# Minibinder design against NfuA

The target was the Fe/S biogenesis protein NfuA from Tautonia, possibly a single domain of it.

Target sequence: MSQPDPCTSSGPGPDLRARIEEVLDQSVRPELRADGGDVELVGIDDDCIVQIRLSGACQGCSSAAIALTFQIEATVKDRIPEVRFLEPVP

Starting binder sequence: SAEARLIHNIRAFFLNVLRMAGKVSQKRLERARSMLISNADELRSNIKNMPEKSPILLRYLEDFKEIRAMLSQEPIDKKELAAKAEEILQ

In silico complex, binder last:
Amino acid sequence: MSQPDPCTSSGPGPDLRARIEEVLDQSVRPELRADGGDVELVGIDDDCIVQIRLSGACQGCSSAAIALTFQIEATVKDRIPEVRFLEPVP
Amino acid sequence: SAEARLIHNIRAFFLNVLRMAGKVSQKRLERARSMLISNADELRSNIKNMPEKSPILLRYLEDFKEIRAMLSQEPIDKKELAAKAEEILQ
């Protein structure tokens, strides 16, 4: 069993969501918006998966969304190591 | 190239399957079933729409058939799914 993290007690703490939003604003959204896209933080589910919604040029291509999500995840985890992983949602 | 980008997206999909099968709860994986099947079907269609299909893409068509069948089981066999995804990524 993995070590507990802030997401596993009774849901994500309010601080974790705000910290993820800050990383997205600082390090992710500028690059996405330059390419005509964007990202929304939808939520953090009961298994500590961070759900995002991608919009713009690649929103209708689920295969590209998965690959792009891995890239965004690396950026987020660099700043917030306790994040497990991200999942794109429709 | 279009083939290289498609292969990149295919590998991202199987990596996602591997970590979902290995790192999230059975209940969460079951909730993701329809989305994972939809993603697999889209990637299969993208391969079929390529004007020329290299041997690696033809192999992936068979891999998607197997993964889709495993995702359709009730319940999903996490060990079988993870082992297959890991095999494909080798």

All structures and outcomes here were computed, and none reflects a measured affinity.

## Helix 1 and the residues beyond it

In round 1, under Asn9Tyr/Leu15Met/Lys23Tyr, the interface was predicted to become much weaker. Tyr9 extended the binder's contact from the target's Ser63 to Ala64 and Ala67, and Met15 stayed against its Phe70. However, Tyr23 lost the backbone hydrogen bond to the target's Arg84, and the binder's Ala12 and Phe13 left the target's Ile66. The bulkier side chains may have shifted helix 1.

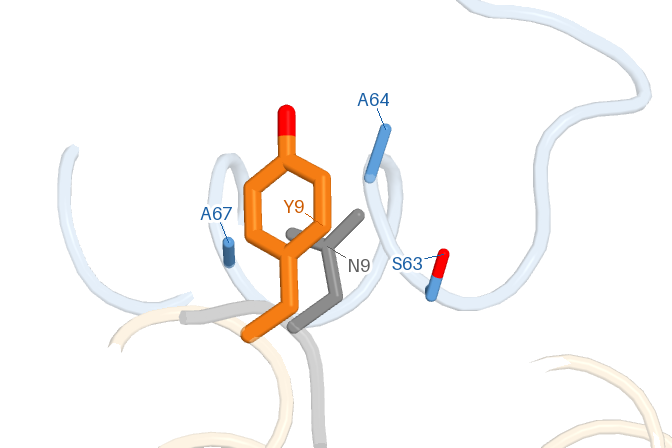
Asn9Tyr beside the target's Ser63, Ala64 and Ala67, with the old side chain gray, the new one orange and target residues blue. In every panel, a dashed line is a polar contact in that particular model; the text follows the consensus of the predictions, so the two can differ.

Round 2, Asn9Met/Ala12Ile/Arg19Ile, amounted to a large predicted loss for binding. The variant could not be placed reliably on the target. The binder's Arg19 had lain against the target's Phe70 and Phe85, formed a salt bridge with Glu73 and hydrogen-bonded to the Leu86 backbone. Isoleucine can make neither polar interaction, a plausible cause, although the other substitutions may have contributed.

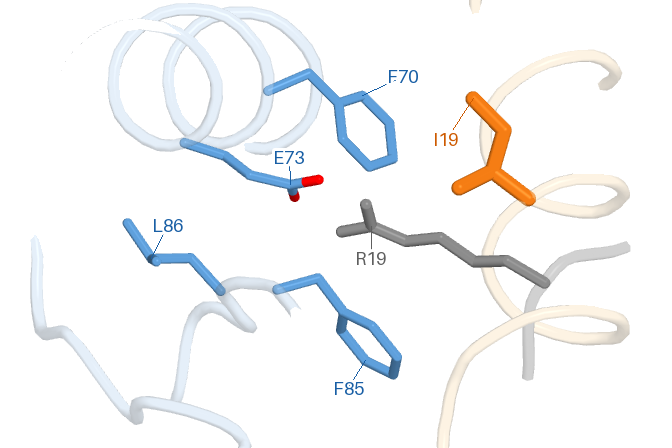
Arg19Ile with the target's Phe70, Glu73, Phe85 and Leu86.

In round 3, the predicted binding outlook for Phe13Thr/Leu15Val/Arg31His was strongly negative. No dependable complex emerged. Phe13 and Leu15 had covered the target's Ile66 and Phe70, and Arg31 had paired with its Asp46. The replacements were all shorter, and the β-branched threonine and valine suit helices poorly, so both reach and helix stability may have suffered.

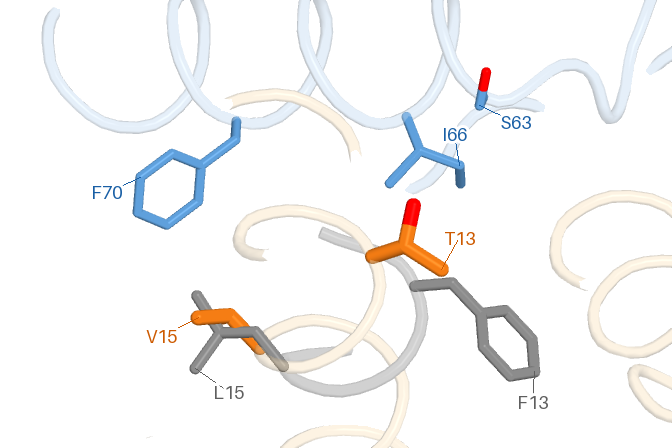
Phe13Thr and Leu15Val with the target's Ser63, Ile66 and Phe70.

## Helix 2 and the target's Cys61 to Ile66

Relative to the parent sequence, round 4's Asn39Ala/Glu74Gly made the predicted interaction stronger. Asn39 had hydrogen-bonded to the target's Ser62 and touched Ile66, whereas Ala39 sat against Ser62 and Ser63. The binder's Glu42 gained a hydrogen bond to Ser63, and its Asn16 reached Ile66 as Ala12 and Phe13 lost that contact.

A small side chain may have let helix 2 settle better against the serines. Position 74, in a binder loop, had no lasting target contact, but its contribution was not tested separately. Both substitutions entered the parent sequence.

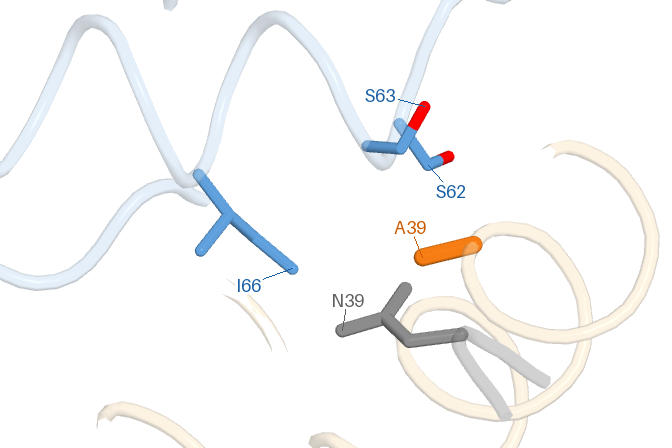
Asn39Ala with the target's Ser62, Ser63 and Ile66.

Round 5 evaluated Ala12Tyr/Lys23Val/Ala39Gln for its effect on binding, and the computed call was strongly unfavorable. Tyr12 added contact with the target's Phe70, and Val23 kept the backbone bond to Arg84 while touching Phe85. Gln39 traded the target's serines for Ile66 and a hydrogen bond to the Cys61 backbone. Meanwhile, the binder's Asn16 lost Ile66 and its Glu42 lost Cys61, suggesting that the larger residues disturbed the fit around them.

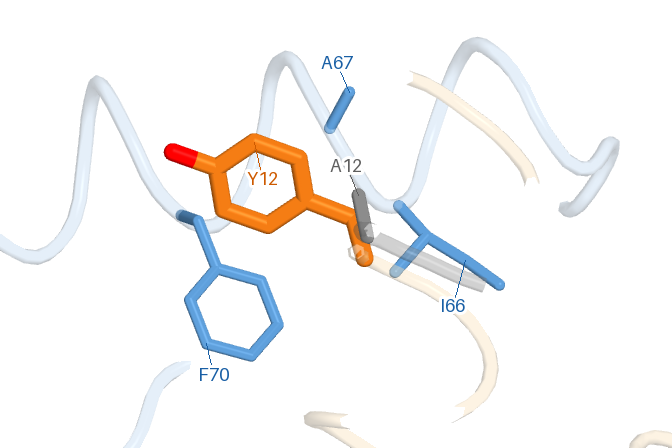
Ala12Tyr with the target's Ile66, Ala67 and Phe70.

With Arg19His/Glu42Met in round 6, recognition of the target was expected to deteriorate sharply. The binding mode became uncertain. Glu42 had hydrogen-bonded to the backbone of the target's Ser62 and Ser63, where a helix begins and exposed NH groups typically welcome a carboxylate. Methionine is a poor substitute for that, and histidine lacks Arg19's reach and reliable charge. Either loss could have been responsible.

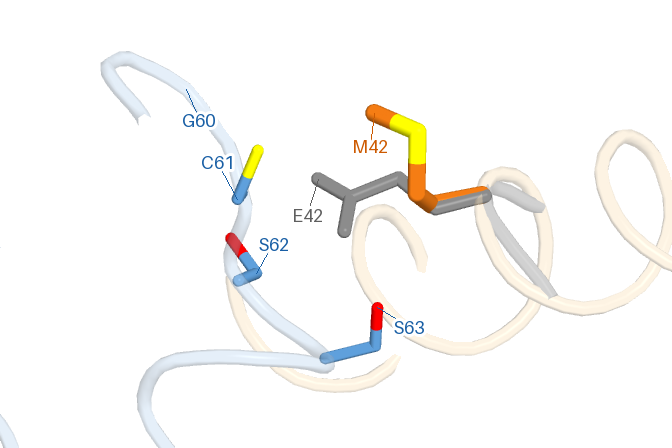
Glu42Met, laid onto the parent's pose, with the target's Gly60, Cys61, Ser62 and Ser63.

Under round 7's Lys23Glu/Ala39Asn, the modelled interface became weaker, even though Glu23 added a salt bridge with the target's Arg84. The restored Asn39 touched Ile66 instead of the serines, and the binder's Glu42 lost both its Cys61 contact and its bond to the Ser62 backbone. This fitted the idea that alanine at 39 helped Glu42 sit well, without isolating that effect.

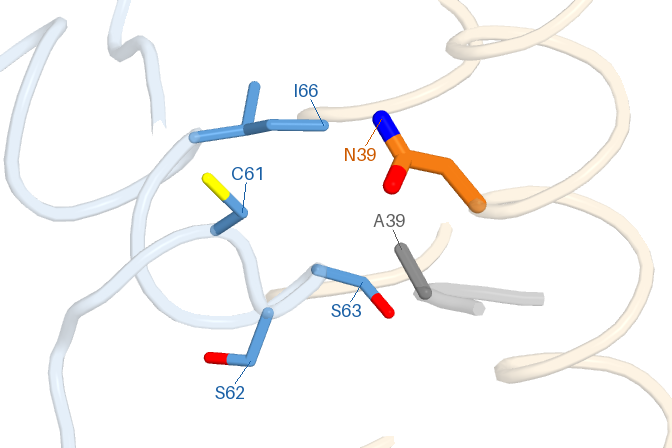
Ala39Asn with the target's Cys61, Ser62, Ser63 and Ile66.

## Around the target's Phe70 and Glu73

Round 8, Ala12Leu/Arg19Tyr, came out as a major loss for predicted binding. No trustworthy pose was found. Tyrosine could in principle meet the target's Phe70 and Phe85, but it has no positive charge for Glu73. Leucine also added bulk where the binder's Ala12 had rested on the target's Ala67.

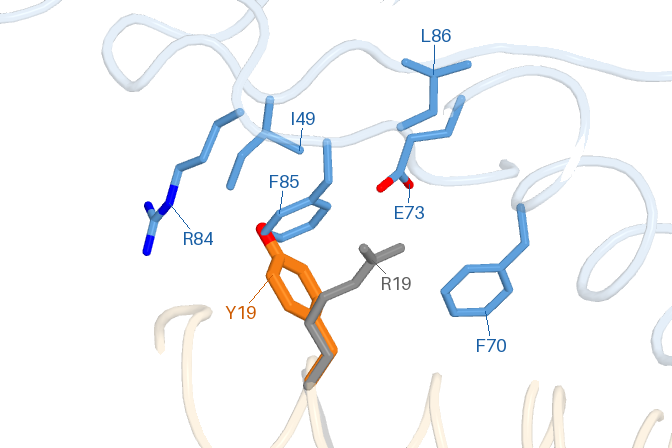
Arg19Tyr, overlaid on the parent's pose, with target residues including Phe70, Glu73, Phe85 and Leu86.

For Leu15Phe/Arg19Ile in round 9, the computed binding outlook was very poor. Leu15 had only grazed the target's Phe70, and a larger ring did not make up for the accompanying removal of Arg19. As in round 2, which shared Arg19Ile, the binder's position was unresolved, pointing to the arginine as a likely common factor.

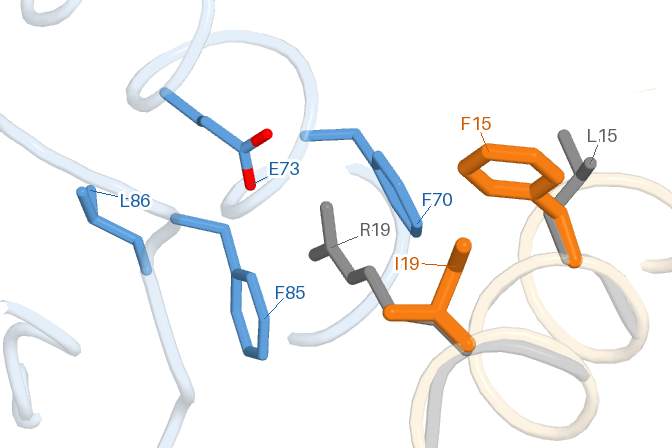
Arg19Ile and Leu15Phe, placed on the parent's pose, with the target's Phe70, Glu73, Phe85 and Leu86.

Compared with the parent sequence, round 10's Ala12Lys/Leu15Phe/Arg19Asp left the predicted interaction far weaker. With no reliable structure, the explanation rested on chemistry. Asp19 would bring a negative charge toward the target's Glu73, and Lys12 would put a long, charged side chain beside its nonpolar Ala67.

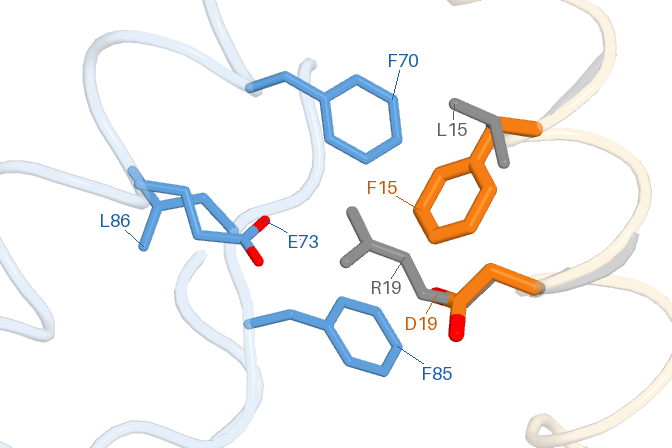
Arg19Asp and Leu15Phe, superposed on the parent's pose, with the target's Phe70, Glu73, Phe85 and Leu86.

When Arg19Ile/Arg28Glu/Glu42Val was assessed in round 11, the binding prediction was heavily unfavorable. The binder had no well-defined placement. Arg28 had formed salt bridges with the target's Asp45 and Asp47, which glutamate would be expected to repel. The polar interactions of Arg19 and Glu42 were removed too, so the individual costs could not be separated.

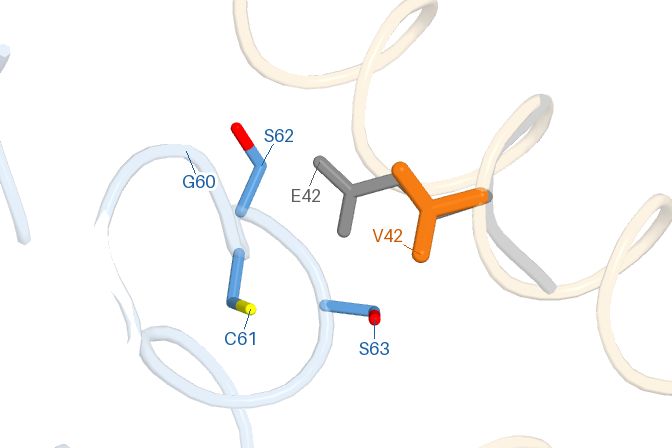
Glu42Val, laid onto the parent's pose, with the target's Gly60, Cys61, Ser62 and Ser63.

With Asn16Tyr/Ile56Glu/Glu66Ala in round 12, recognition of the target was predicted to improve. Tyr16 kept asparagine's contacts with the target's Ile66 and Phe70 and also reached Pro88. An aromatic ring suits such a nonpolar patch and often stacks well on proline, making it the likeliest contributor. The binder's positions 56 and 66, on helix 3, made no persistent target contact, though indirect effects remained possible. All three substitutions were carried forward.

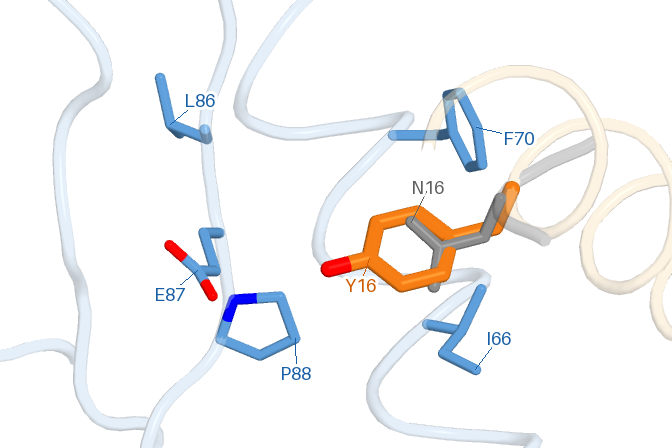
Asn16Tyr with the target's Ile66, Phe70, Leu86, Glu87 and Pro88.

## Both helices along the target's Ser62 to Phe70

Under Phe13Tyr/Ala39Leu in round 13, the interface was computed to weaken. Tyr13, like phenylalanine, only brushed the target's Ile66. Leu39 kept contact with the target's Ser62 but exchanged Ser63 for Ile66, and the binder's Glu42 again lost its bond to the Ser62 backbone. That echo of round 7 suggested that size at position 39 mattered more than polarity.

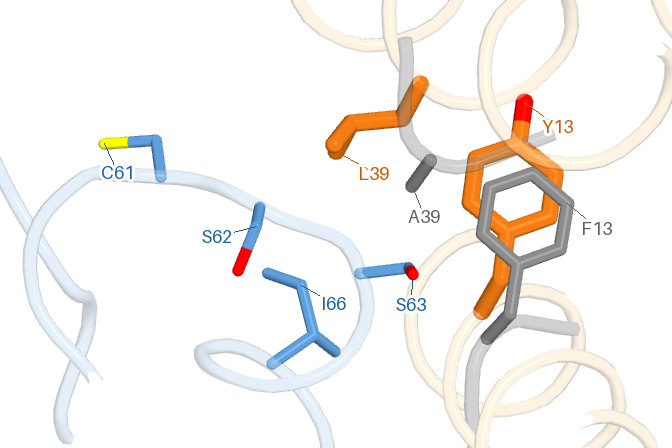
Ala39Leu and Phe13Tyr with the target's Cys61, Ser62, Ser63 and Ile66.

Round 14, Ala12Met/Ser38His/Glu42Tyr, was a substantial setback for modelled binding. Met12 touched the same target residues as alanine, Ala67 and Phe70, and His38 lost serine's marginal contact with Ser62. Tyr42 lay against the target's Ser63 but made none of glutamate's hydrogen bonds. Their loss was the most evident explanation, particularly as Arg19 was still present.

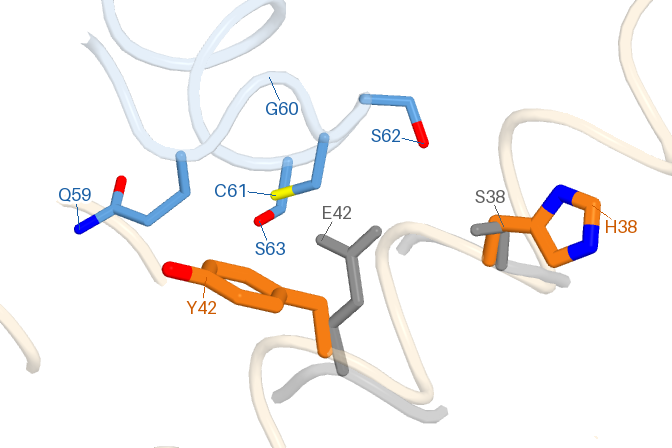
Glu42Tyr and Ser38His with the target's Gln59 through Ser63.

In round 15, the expected binding outlook for Tyr16Leu/Arg19Val/Leu36Glu was deeply negative. The prediction settled on no convincing arrangement. The substitutions removed the ring that reached the target's Pro88 and the charge that paired with its Glu73. They also put a carboxylate where Leu36 had skimmed the target's hydrophobic Ile66. Any of these could have hurt.

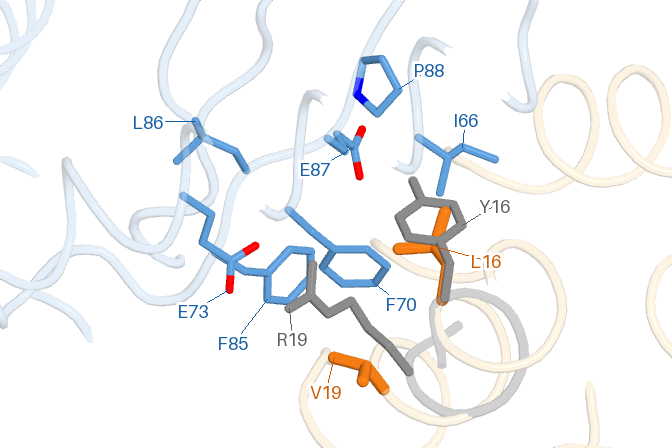
Tyr16Leu and Arg19Val, overlaid on the parent's pose, with target residues including Ile66, Phe70, Glu73 and Pro88.

Against the parent sequence, round 16's Ala12Ile/Ala39Glu/Glu42Arg greatly weakened the predicted interaction. Ile12 added contact with the target's Ile66, and Glu39 hydrogen-bonded to Ser63, including its backbone. However, Arg42 scarcely reached Ser63, and the binder's Leu15 and Leu43 lost the target's Phe70 and Ser63, respectively. A carboxylate one helical turn away apparently could not stand in for Glu42 in this combination.

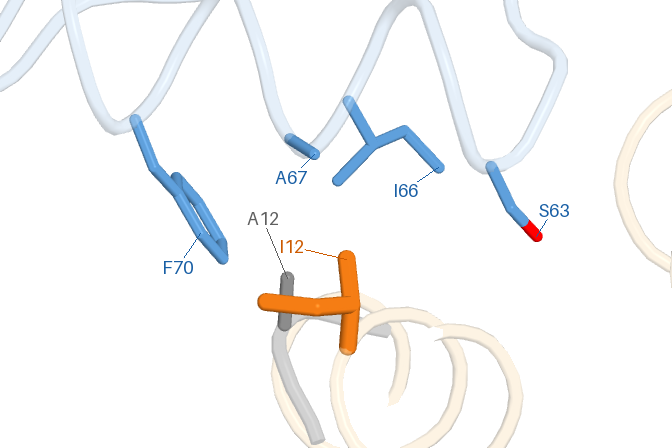
Ala12Ile with the target's Ser63, Ile66, Ala67 and Phe70.

## The ends of helix 1

Round 17 examined Glu3Ile/Gly22Lys, and the predicted effect on binding was about neutral. Neither binder position held a steady target contact before or after, which probably explained why such different side chains were tolerated. The parent sequence was retained.

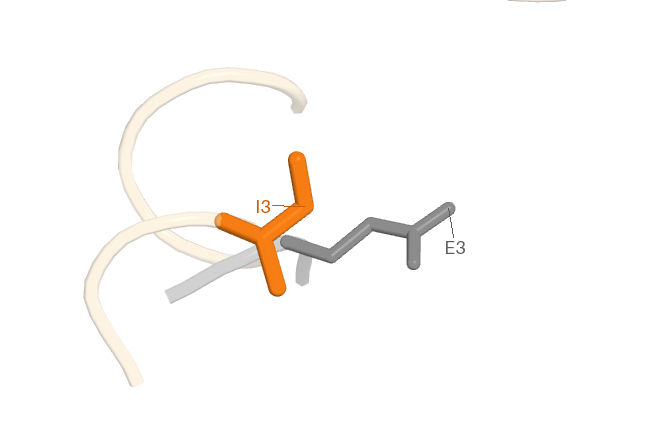
Glu3Ile, with no target residue near enough to be drawn.

## The resulting complex

The best design came from round 12 and carried Asn16Tyr/Asn39Ala/Ile56Glu/Glu66Ala/Glu74Gly. Its predicted binding was far better than that of the starting design, and its interface was modelled with confidence.

Final binder sequence: SAEARLIHNIRAFFLYVLRMAGKVSQKRLERARSMLISAADELRSNIKNMPEKSPELLRYLEDFKAIRAMLSQGPIDKKELAAKAEEILQ

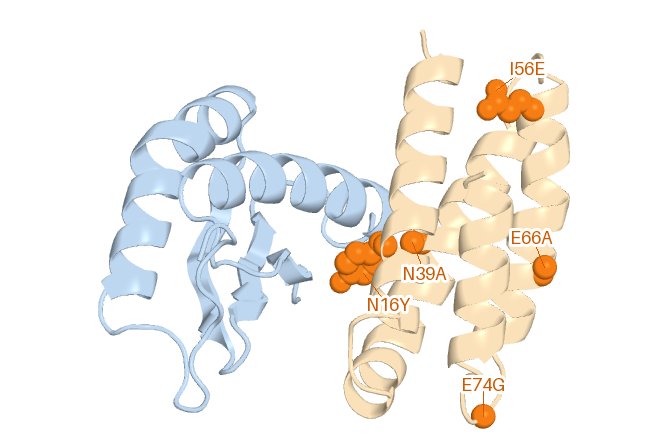
The whole final complex, with the target pale blue, the binder pale orange and side chains that differ from the start as orange spheres.

## What the predictions favored against NfuA

On binder helix 1, the predictions favored arginine at 19, lying against the target's Phe70 and Phe85 while pairing with Glu73. Every variant that replaced it lacked a reliable pose. They also favored tyrosine at 16, spanning the target's Ile66, Phe70 and Pro88, with a small Ala12 against Ala67 and Leu15 beside Phe70. In the following binder loop, the Lys23 backbone bonded to the target's Arg84, and Val24 covered its Phe85.

On helix 2, they favored glutamate at 42 to accept hydrogen bonds from the target's Ser62 and Ser63, with alanine at 39 apparently leaving it room. The binder's Arg28 supplied a positive charge for the target's Asp45, while Met35 and Leu43 rested against the target's Ile66 and Ser63, respectively.

These preferences were inferred from combined substitutions, since none was tested alone. On that evidence, the predictions argued against removing the charge at 19 or 42, enlarging 12 or 39, and placing acidic residues opposite the target's acidic ones. New contacts did not pay off when established hydrogen bonds were lost alongside them.